# Design review: an antibody Fv against Q0ATU2

The target is the protein with UniProt accession Q0ATU2.

Target sequence: MLDKKARIRTSREYRNVFEKGKRLSGRFLIIYYVENALDNNRFGFITNKKIGMAVIRNRIKRQLRAIVREYQGQVKNKHDIVLVARAGIGKSSFEGMEKDYIAIMKKAGLFARNANKID

Starting Fv, numbered sequentially along each chain: VH: QVQLVQSGAEVKKPGASVKVSCKASGYTFTSYDINWVRQATGQGLEWMGWMNPNSGNTGYAQKFQGRVTMTRNTSISTAYMELSSLRSEDTAVYYCARDLGYDSGDFYFDYWGQGTTVTVSS VL: QSVLTQPPSVSAAPGQKVTISCSGSSSNIGNNYVSWYQQLPGTAPKLLIYDNNKRPSGIPDRFSGSKSGTSATLGITGLQTGDEADYYCGTWDSSLSAGYVFGGGTKLTVL

Predicted structure:
Amino acid sequence: MLDKKARIRTSREYRNVFEKGKRLSGRFLIIYYVENALDNNRFGFITNKKIGMAVIRNRIKRQLRAIVREYQGQVKNKHDIVLVARAGIGKSSFEGMEKDYIAIMKKAGLFARNANKID
Amino acid sequence: QVQLVQSGAEVKKPGASVKVSCKASGYTFTSYDINWVRQATGQGLEWMGWMNPNSGNTGYAQKFQGRVTMTRNTSISTAYMELSSLRSEDTAVYYCARDLGYDSGDFYFDYWGQGTTVTVSS
Amino acid sequence: QSVLTQPPSVSAAPGQKVTISCSGSSSNIGNNYVSWYQQLPGTAPKLLIYDNNKRPSGIPDRFSGSKSGTSATLGITGLQTGDEADYYCGTWDSSLSAGYVFGGGTKLTVL
């Protein structure tokens, strides 16, 4: 579970990222990201009704949080980052989501070091 | 109904560039990615890359990095693929294809253009 | 050189059944959804199956898809002469050179 300080919590915080941030799309995910004035990163997660029922959306959010937690130590600090699940993500594997996240974060220049794992 | 209509056939010399257009109709152009796929005569399908018409973001297959540029003009719902430093191996039919993008299910190509034949000969 | 392996050709008589295999790896078929495309002679490809086993509107139920492990299969029953085409599997490959990959294609002949 992400620390409370590492979470985007308010509608205003989300809106700031969407309005001022950069956008990159992967196969299963879209990220929006902007520099913040804090000494840490904050993450937000969006799943809409087109993904599926609430059980499915909650599973996807848990999986994305686990992925972000695994790599958060390698993310360049001082960024607000919102992950938006694309409609087809509910049919993806955990590994597929993870590799998509890694690819997008590398493409965005948000990793401080190479975060590739095996394979 | 959804249509992707491509520009006409091209004949080019080695070293030149080609730019193929793909005009979309029957849907919201900015809601779906456009992909480019080519097929040499008697050969299989080869994916070249994707382009998001809303942001202009792209992802190119490694083989085409540095030679391909995918763009769009959202005001006329048209996508473009430009391939530079042409060689005989680039002779193929080039297709644009819509993938399901942000609003849709998994990534697959549900509608295809009619194809554009590009011939590279000396 | 196709990342996904398909037989180069298959054939069967009208009214018969045929299957077309597509073999890949964990980075593609194993962890991603598979689609199938039909290409009739001289035409653009057409989506036949998506999400491993679903048919778009207008595709008859004699076309079916399945996936097991790192392999996918297209099934066609009640073969018609109009089914003579090339068939391609396709999926996302999540390896470091991430991108979409197609099988090498299978030519179906209806004899």

Every structure and binding outcome here comes from computation, and none from experiment.

## The heavy-chain loops

The first variant, heavy-chain S31Y+D106E, leaves predicted binding as poor as that of the starting design. It puts an aromatic ring in CDR-H1 and lengthens an acidic side chain in CDR-H3. Neither Fv can be placed reliably on the target, so there are no contacts to compare, and the starting design remains the incumbent.

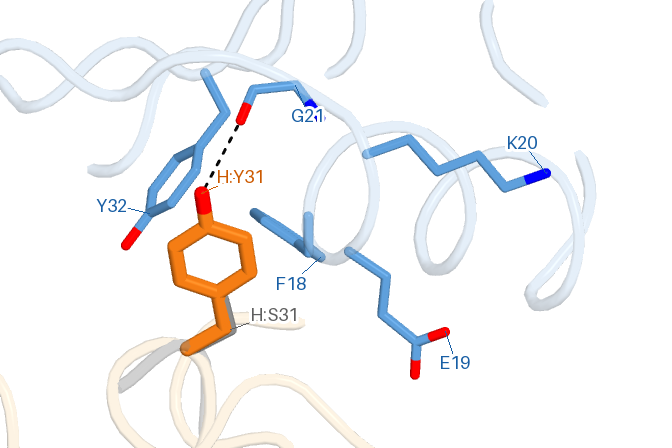
Heavy-chain S31Y near target F18, E19 and K20, with the earlier Fv overlaid on the new pose, the old side chain gray, the new one orange and target residues blue. The close-ups each come from a single predicted structure, whose polar contacts are dashed; the text counts only contacts that most of the models share.

With heavy-chain N54D+N57H+D106E and light-chain N31S, predicted binding is far stronger. The Fv now adopts a defined pose. In CDR-H2, heavy-chain D54 forms a salt bridge with target R86, and heavy-chain H57 rests against target R23 and L24. Heavy-chain E106 pairs with target K106, while light-chain S31 in CDR-L1 only grazes target R113.

Matching acids to basic target residues is a plausible source of the gain. No substitution is isolated, however, and D106E was not enough alongside heavy-chain S31Y. All four carry forward in the new incumbent.

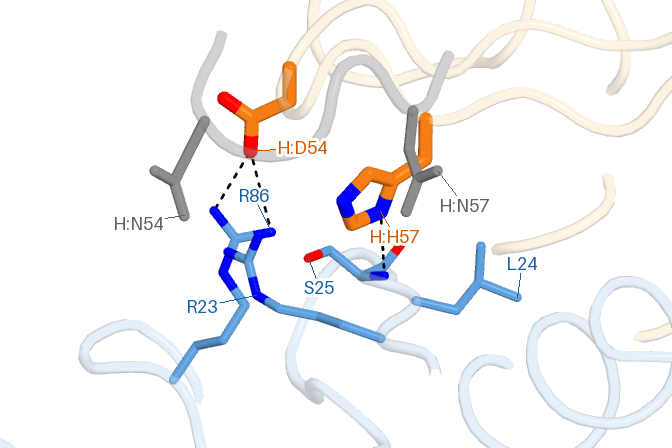
Heavy-chain N54D+N57H with target R23, L24, S25 and R86.

Heavy-chain Y32W+H57D leaves predicted binding about the same. In CDR-H1, the tryptophan lies against target R27, which the tyrosine hardly reached. Heavy-chain D57 keeps the histidine's contact with target L24, forms a salt bridge with target R23 and hydrogen-bonds to the backbone of target S25. Elsewhere, heavy-chain Y102 reaches target I104, and light-chain S31 gains hydrogen bonds to target A115 and N116. These added contacts bring no clear benefit, and the incumbent stays.

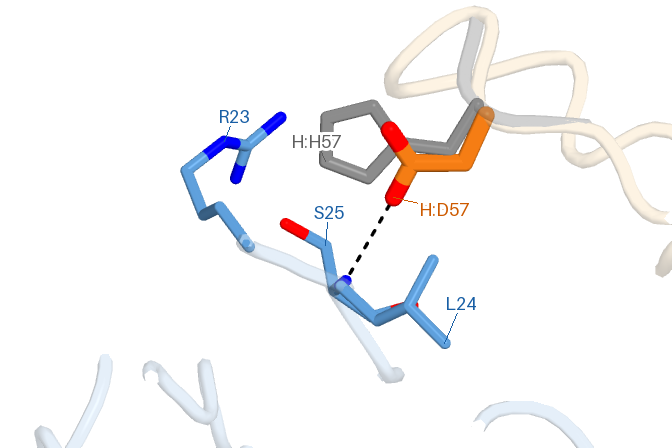
Heavy-chain H57D beside target R23, L24 and S25.

Predicted binding is also essentially unchanged by heavy-chain S55T+H57D. The threonine remains peripheral in CDR-H2, brushing target R23 as well as the S25 that serine already skimmed. Heavy-chain D57 again meets target L24 and the S25 backbone, this time without the salt bridge. New light-chain contacts with target K106, A115 and N116 do not tip the balance, and the variant is set aside.

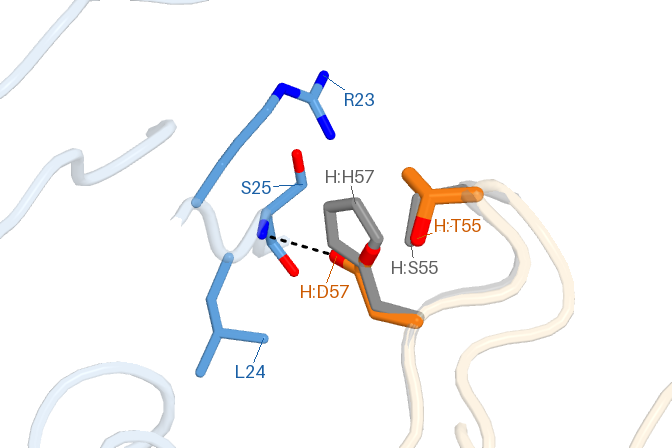
Heavy-chain S55T+H57D with target R23, L24 and S25.

Heavy-chain H57D+Y102F makes predicted binding far weaker. In the incumbent, Y102 of CDR-H3 lies across target G26, R27 and A103, spanning a loop and a helix. The variant has no dependable pose. Because H57D was tolerated in the preceding variants, suspicion falls on the loss of the tyrosine hydroxyl, although packing alone does not explain why it would matter. The incumbent is retained.

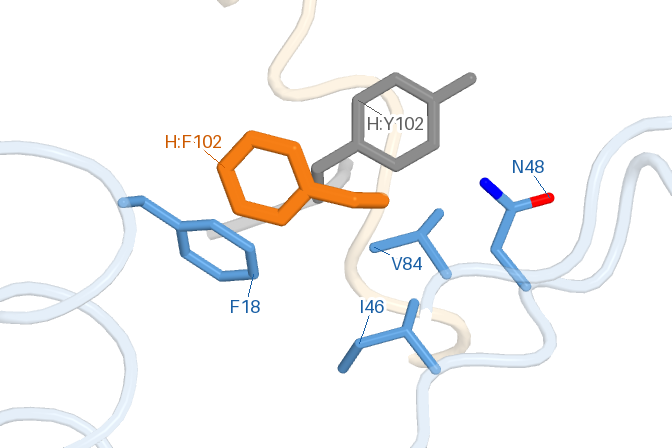
Heavy-chain Y102F near target F18, I46, N48 and V84, with the earlier Fv overlaid on the new pose.

## CDR-H2 and the base of CDR-H3

Heavy-chain H57D+L100Y gives slightly stronger predicted binding. Where histidine simply leaned on the target strand, heavy-chain D57 pairs with target R23 and hydrogen-bonds to the S25 backbone, still touching L24. Neither leucine nor tyrosine at heavy-chain position 100, early in CDR-H3, holds a lasting contact with the target, though light-chain Y33 now meets target N116. Since other H57D variants brought no gain, the aspartate cannot take sole credit. Both substitutions enter the incumbent.

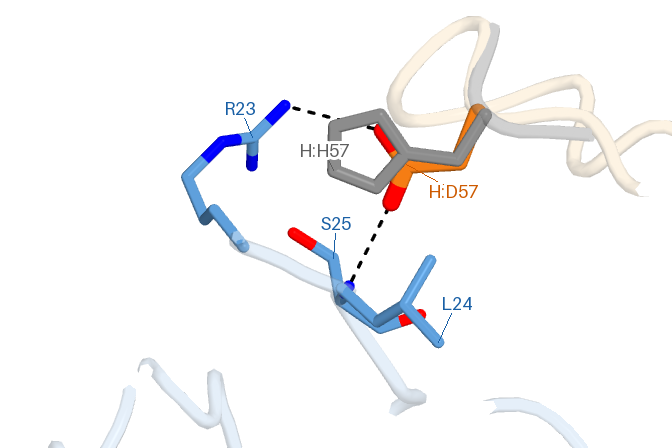
Heavy-chain H57D against target R23, L24 and S25.

For heavy-chain S55Y+Y100L, predicted binding is far weaker. The serine sat at the edge of target S25, and the variant can no longer be placed with confidence. Leucine at heavy-chain position 100 was compatible with a defined pose earlier, so the likelier problem is a bulky ring in a CDR-H2 site that accepts serine or threonine. Neither substitution is kept.

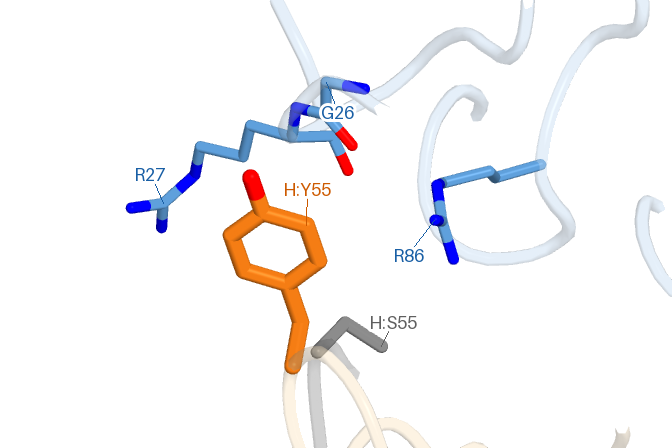
Heavy-chain S55Y near target G26, R27 and R86, with the earlier Fv superimposed on the new pose.

Heavy-chain Y100Q, made alone, strengthens predicted binding. Neither residue engages the target consistently, and the variant even loses the hydrogen bond from heavy-chain Y102 to the target S25 backbone and the contact of light-chain Y33 with target N116. The gain belongs to this substitution, but the contacts do not explain it. A smaller polar side chain may better suit the shape or solvent exposure of CDR-H3. The incumbent now carries Q100.

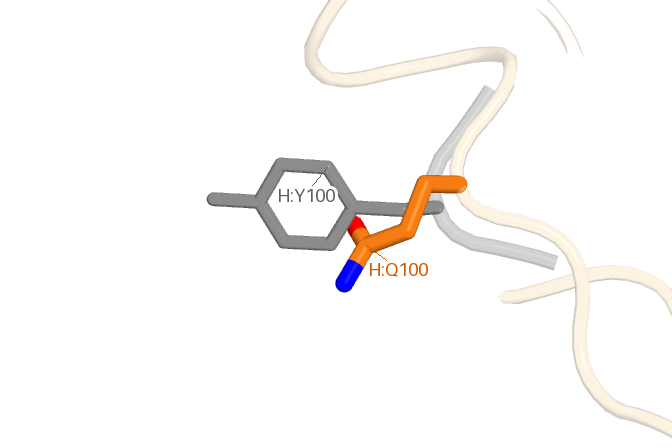
Heavy-chain Y100Q, with no target residue close enough to draw.

Combining heavy-chain N52T+Q100V with light-chain S31Y weakens predicted binding. Heavy-chain N52 hydrogen-bonds to the backbone of target S25, whereas the shorter, branched threonine only skims target S25 and K107. Heavy-chain position 100 still has no stable contact. Light-chain Y31 gives up serine's hydrogen bond to target N114 for one to Q74, and spreads over target F111, A112 and R113.

Heavy-chain D99 also loses its salt bridge to target K107, and heavy-chain Y102 leaves target R27 while gaining hydrogen bonds to S25 and K107. The losses may outweigh the new contacts, and the incumbent stands.

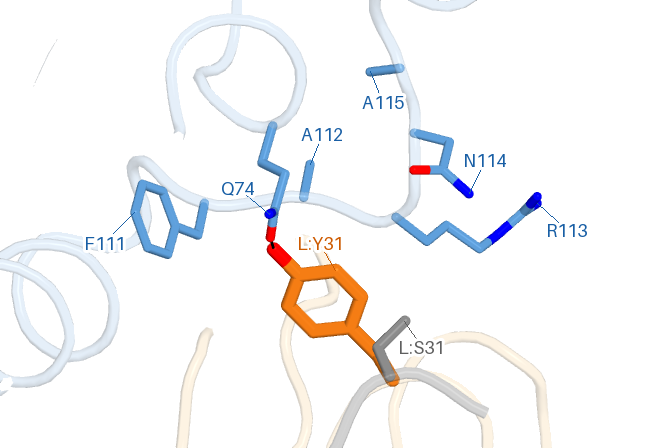
Light-chain S31Y with target Q74 and F111 through A115.

Heavy-chain N52H+Q100L leaves predicted binding far weaker. No reliable pose remains. Histidine may be unable to reproduce the asparagine's hydrogen bond to the target S25 backbone, a reading that also fits the threonine result. The variant removes the favorable heavy-chain Q100 too, so the blame may be shared, and it is discarded.

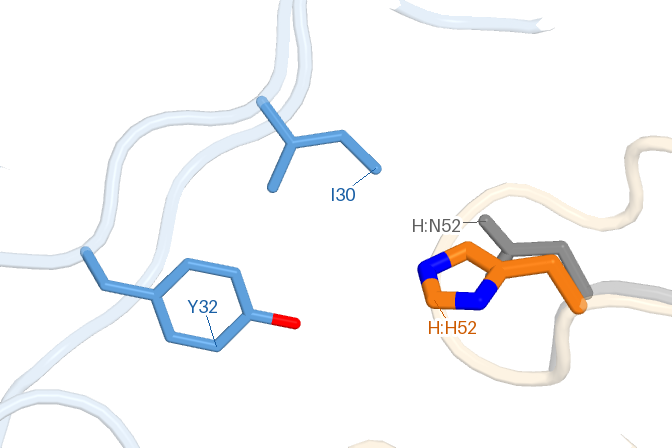
Heavy-chain N52H near target I30 and Y32, with the earlier Fv overlaid on the new pose.

## The light-chain loops and the flank of CDR-H3

Predicted binding becomes slightly stronger with heavy-chain Q100S and light-chain N32D+L96Y. In CDR-L1, the aspartate turns a hydrogen bond to target K106 into a salt bridge, adding charge with almost no change in size. Heavy-chain S100 stays clear of the target, and light-chain Y96 in CDR-L3 grazes target K76 just as leucine did. The salt bridge is the most visible explanation, though it is not tested alone. All three substitutions carry forward.

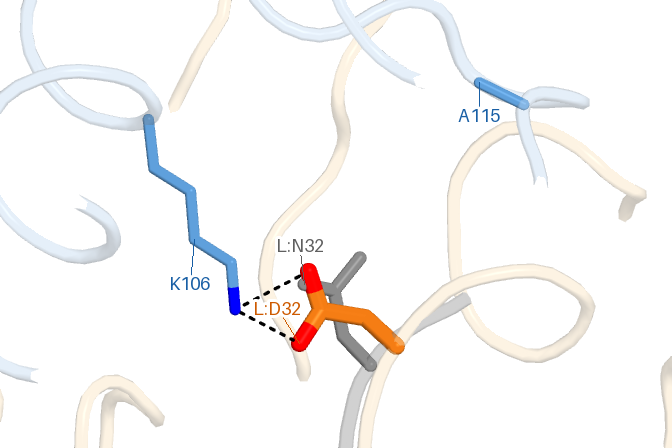
Light-chain N32D with target K106 and A115.

Heavy-chain G105E+E106D with light-chain S94D yields weaker predicted binding. Heavy-chain E105 keeps the backbone hydrogen bond to target K106 and adds contact with target I102, but the shorter heavy-chain D106 loses the salt bridge to that lysine. Light-chain D94 preserves a hydrogen bond to the target R113 backbone while its packing shifts to F111 and A112. The lost bridge, the loss of glycine's flexibility and crowding of negative charges are all candidates that this variant cannot separate. The incumbent is unchanged.

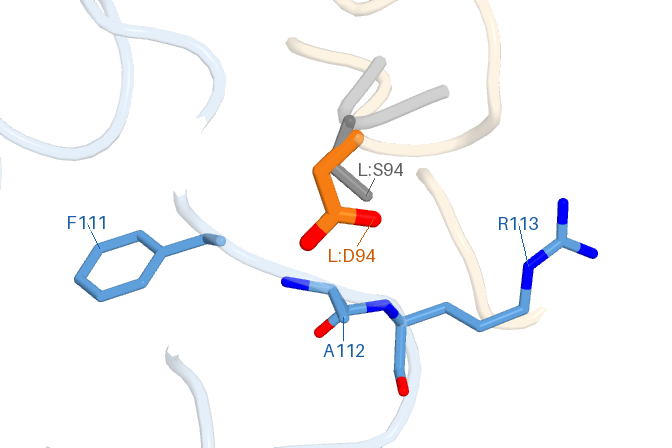
Light-chain S94D beside target F111, A112 and R113.

Light-chain S31A+D32N+Y96I makes predicted binding slightly stronger. Light-chain A31 touches target R113 more lightly than serine did and skims N114. Light-chain N32 returns to a hydrogen bond with target K106, and I96 loses the faint contact with target K76. The contacts thin out, so they do not account for the small gain. This variant becomes the incumbent.

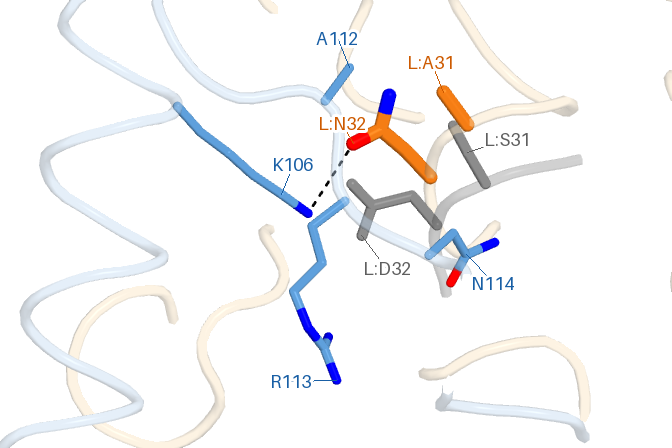
Light-chain S31A+D32N with target K106, A112, R113 and N114.

With heavy-chain Y108F and light-chain I96L, predicted binding is slightly weaker. Neither aromatic residue at this CDR-H3 position makes a persistent target contact, and the leucine merely restores a glancing approach to target K76. The hydroxyl may help support the Fv's own loops, but the interface offers no direct explanation. Both substitutions are dropped.

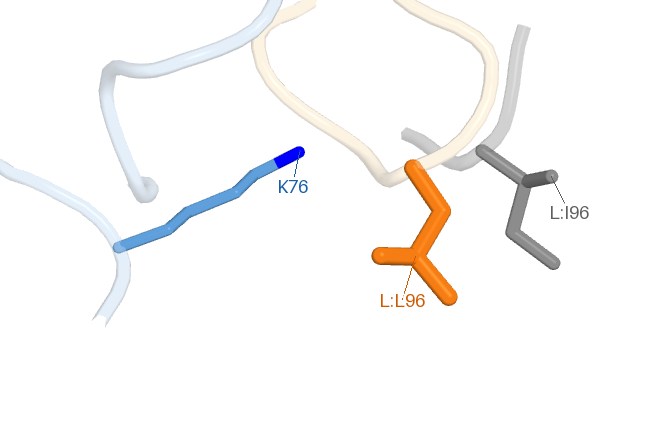
Light-chain I96L beside target K76.

Light-chain I96L+A98T has no appreciable effect on predicted binding. Leucine again brushes target K76, while threonine settles against target G109, where alanine was only marginally in touch with G109 and K106. This edge of CDR-L3 seems tolerant of modest changes, which also hints that heavy-chain Y108F caused the previous dip. The incumbent holds.

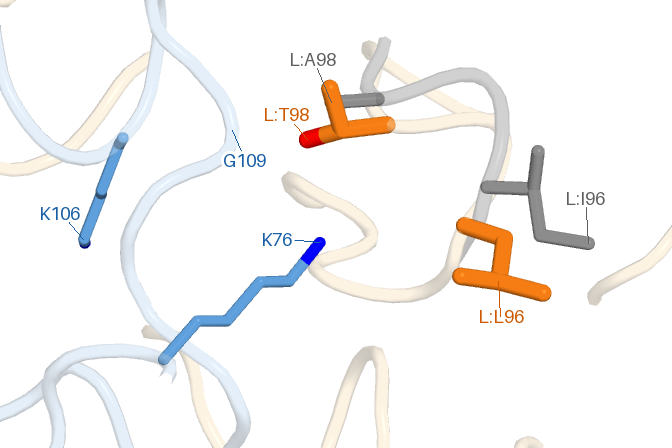
Light-chain I96L+A98T with target K76, K106 and G109.

## The tip of CDR-H3 and the surrounding loops

Heavy-chain Y102D+S104E+G105F with light-chain W92Q gives far weaker predicted binding. In the incumbent, heavy-chain Y102 covers target G26, R27 and A103, and light-chain W92 lies along target K106 and K107. Heavy-chain S104 and G105 sit lightly against the target helix around K99. The variant replaces both rings with polar groups, adds charge and bulk at the small positions, and has no trustworthy pose. Lost packing and crowding could each contribute, and nothing carries forward.

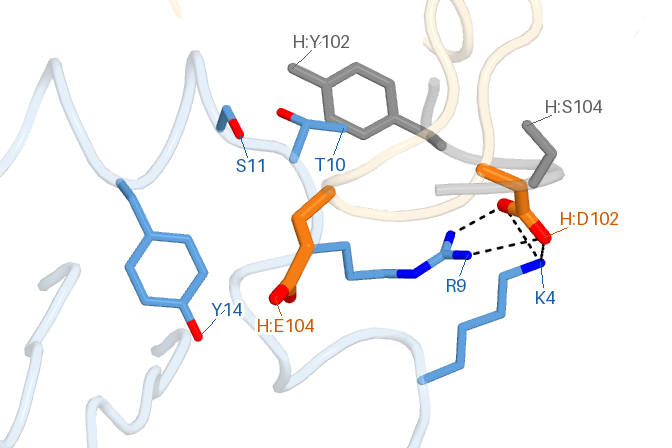
Heavy-chain Y102D+S104E near target K4, R9, T10, S11 and Y14, with the earlier Fv superimposed on the new pose.

Predicted binding holds roughly level with light-chain S94H+I96V. Histidine rests on target K106 and F111, where serine made only passing contact with target K76, F111 and A112. Valine just reaches target K76, and light-chain S26 and S27 pick up target N114 and R113, respectively. Extra contact around CDR-L3 again brings no evident advantage, so the incumbent remains.

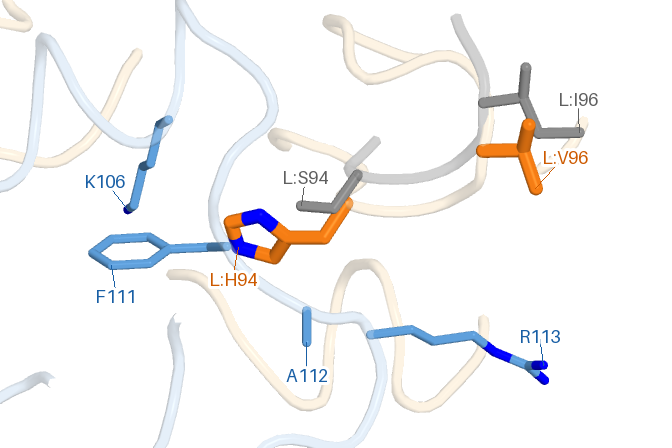
Light-chain S94H+I96V with target K106, F111, A112 and R113.

Under heavy-chain D54Y+D57S+Y102H+G105Y, predicted binding is far weaker. The variant removes the acids that pair with target R86 and R23, shrinks the ring lying on target G26, R27 and A103, and puts a large side chain beside the target helix. Its placement becomes uncertain. Any of these changes could be responsible, and none is adopted.

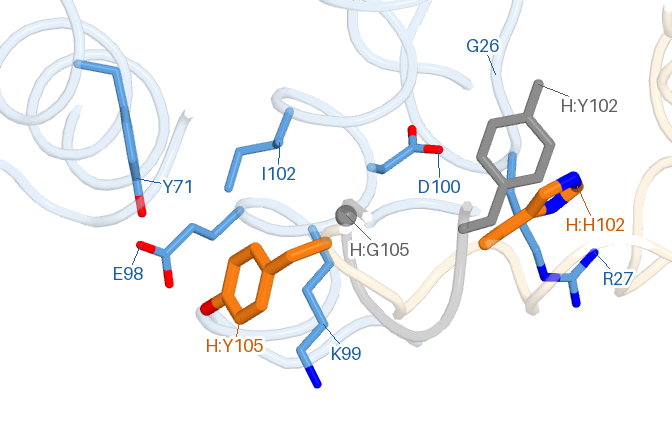
Heavy-chain Y102H+G105Y with target residues including G26, R27, K99 and I102.

Heavy-chain S31G+E106T with light-chain A31N+N32D+I96L produces slightly stronger predicted binding. Heavy-chain G31 keeps the hydrogen bond to target R27, which uses the Fv's backbone and needs no side chain. Heavy-chain T106 gives up the salt bridge to target K106, but light-chain D32 now pairs with that lysine and also hydrogen-bonds to target N114. Light-chain N31 sits more closely on target R113 and N114 than alanine did, bonding to N114 through its own backbone. Light-chain L96 has no lasting contact, and light-chain Y33 gains one with target I118.

The light chain appears to take over the charge pairing with target K106 while engaging more of the target's C-terminal tail, although no single substitution can be credited. All five are kept.

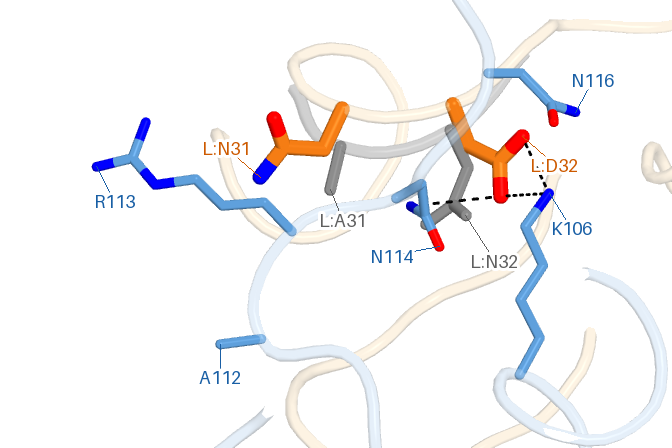
Light-chain A31N+N32D with target K106, A112, R113, N114 and N116.

## The whole interface

This last variant is the best overall, with a confidently modelled interface and far stronger predicted binding than the starting design. Its net substitutions are heavy-chain S31G+N54D+N57D+L100S+D106T and light-chain N32D.

Final Fv: VH: QVQLVQSGAEVKKPGASVKVSCKASGYTFTGYDINWVRQATGQGLEWMGWMNPDSGDTGYAQKFQGRVTMTRNTSISTAYMELSSLRSEDTAVYYCARDSGYDSGTFYFDYWGQGTTVTVSS VL: QSVLTQPPSVSAAPGQKVTISCSGSSSNIGNDYVSWYQQLPGTAPKLLIYDNNKRPSGIPDRFSGSKSGTSATLGITGLQTGDEADYYCGTWDSSLSAGYVFGGGTKLTVL

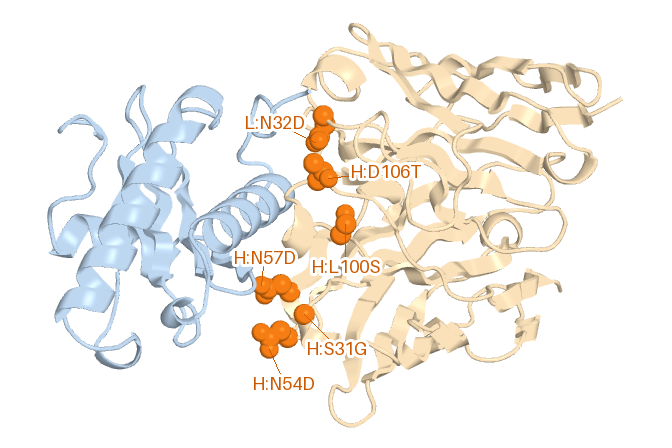
The final complex, with the target pale blue, the Fv pale orange and side chains that differ from the start as orange spheres.

The predictions favor acidic side chains placed against the target's basic residues. Heavy-chain D54 pairs with target R86, heavy-chain D57 with target R23, and heavy-chain D103 with target R27. Heavy-chain D33 and D99 converge on target K107, and light-chain D32 meets target K106. Placement seems to matter more than total charge, since the variant adding acids at heavy-chain position 105 and light-chain position 94 has weaker predicted binding.

Among these charges, the models favor aromatic packing and compact hydrogen-bonding residues. Heavy-chain Y102 spans target G26, R27 and A103, while heavy-chain F107 and light-chain W92 lie against target K106 and K107. Heavy-chain N52 and D57 hold the target S25 backbone, and light-chain N31, D32, Y33 and S94 engage the target's tail between A112 and I118. Heavy-chain position 100 does well with glutamine or serine despite making no steady contact.

The predictions argue against replacing heavy-chain Y102, even with phenylalanine, against changing heavy-chain N52, and against bulky side chains at heavy-chain positions 55 and 105, though each warning rests on variants with several substitutions. They give little reward for extra contact at the edge of CDR-L3, and favor keeping the acidic and aromatic core intact.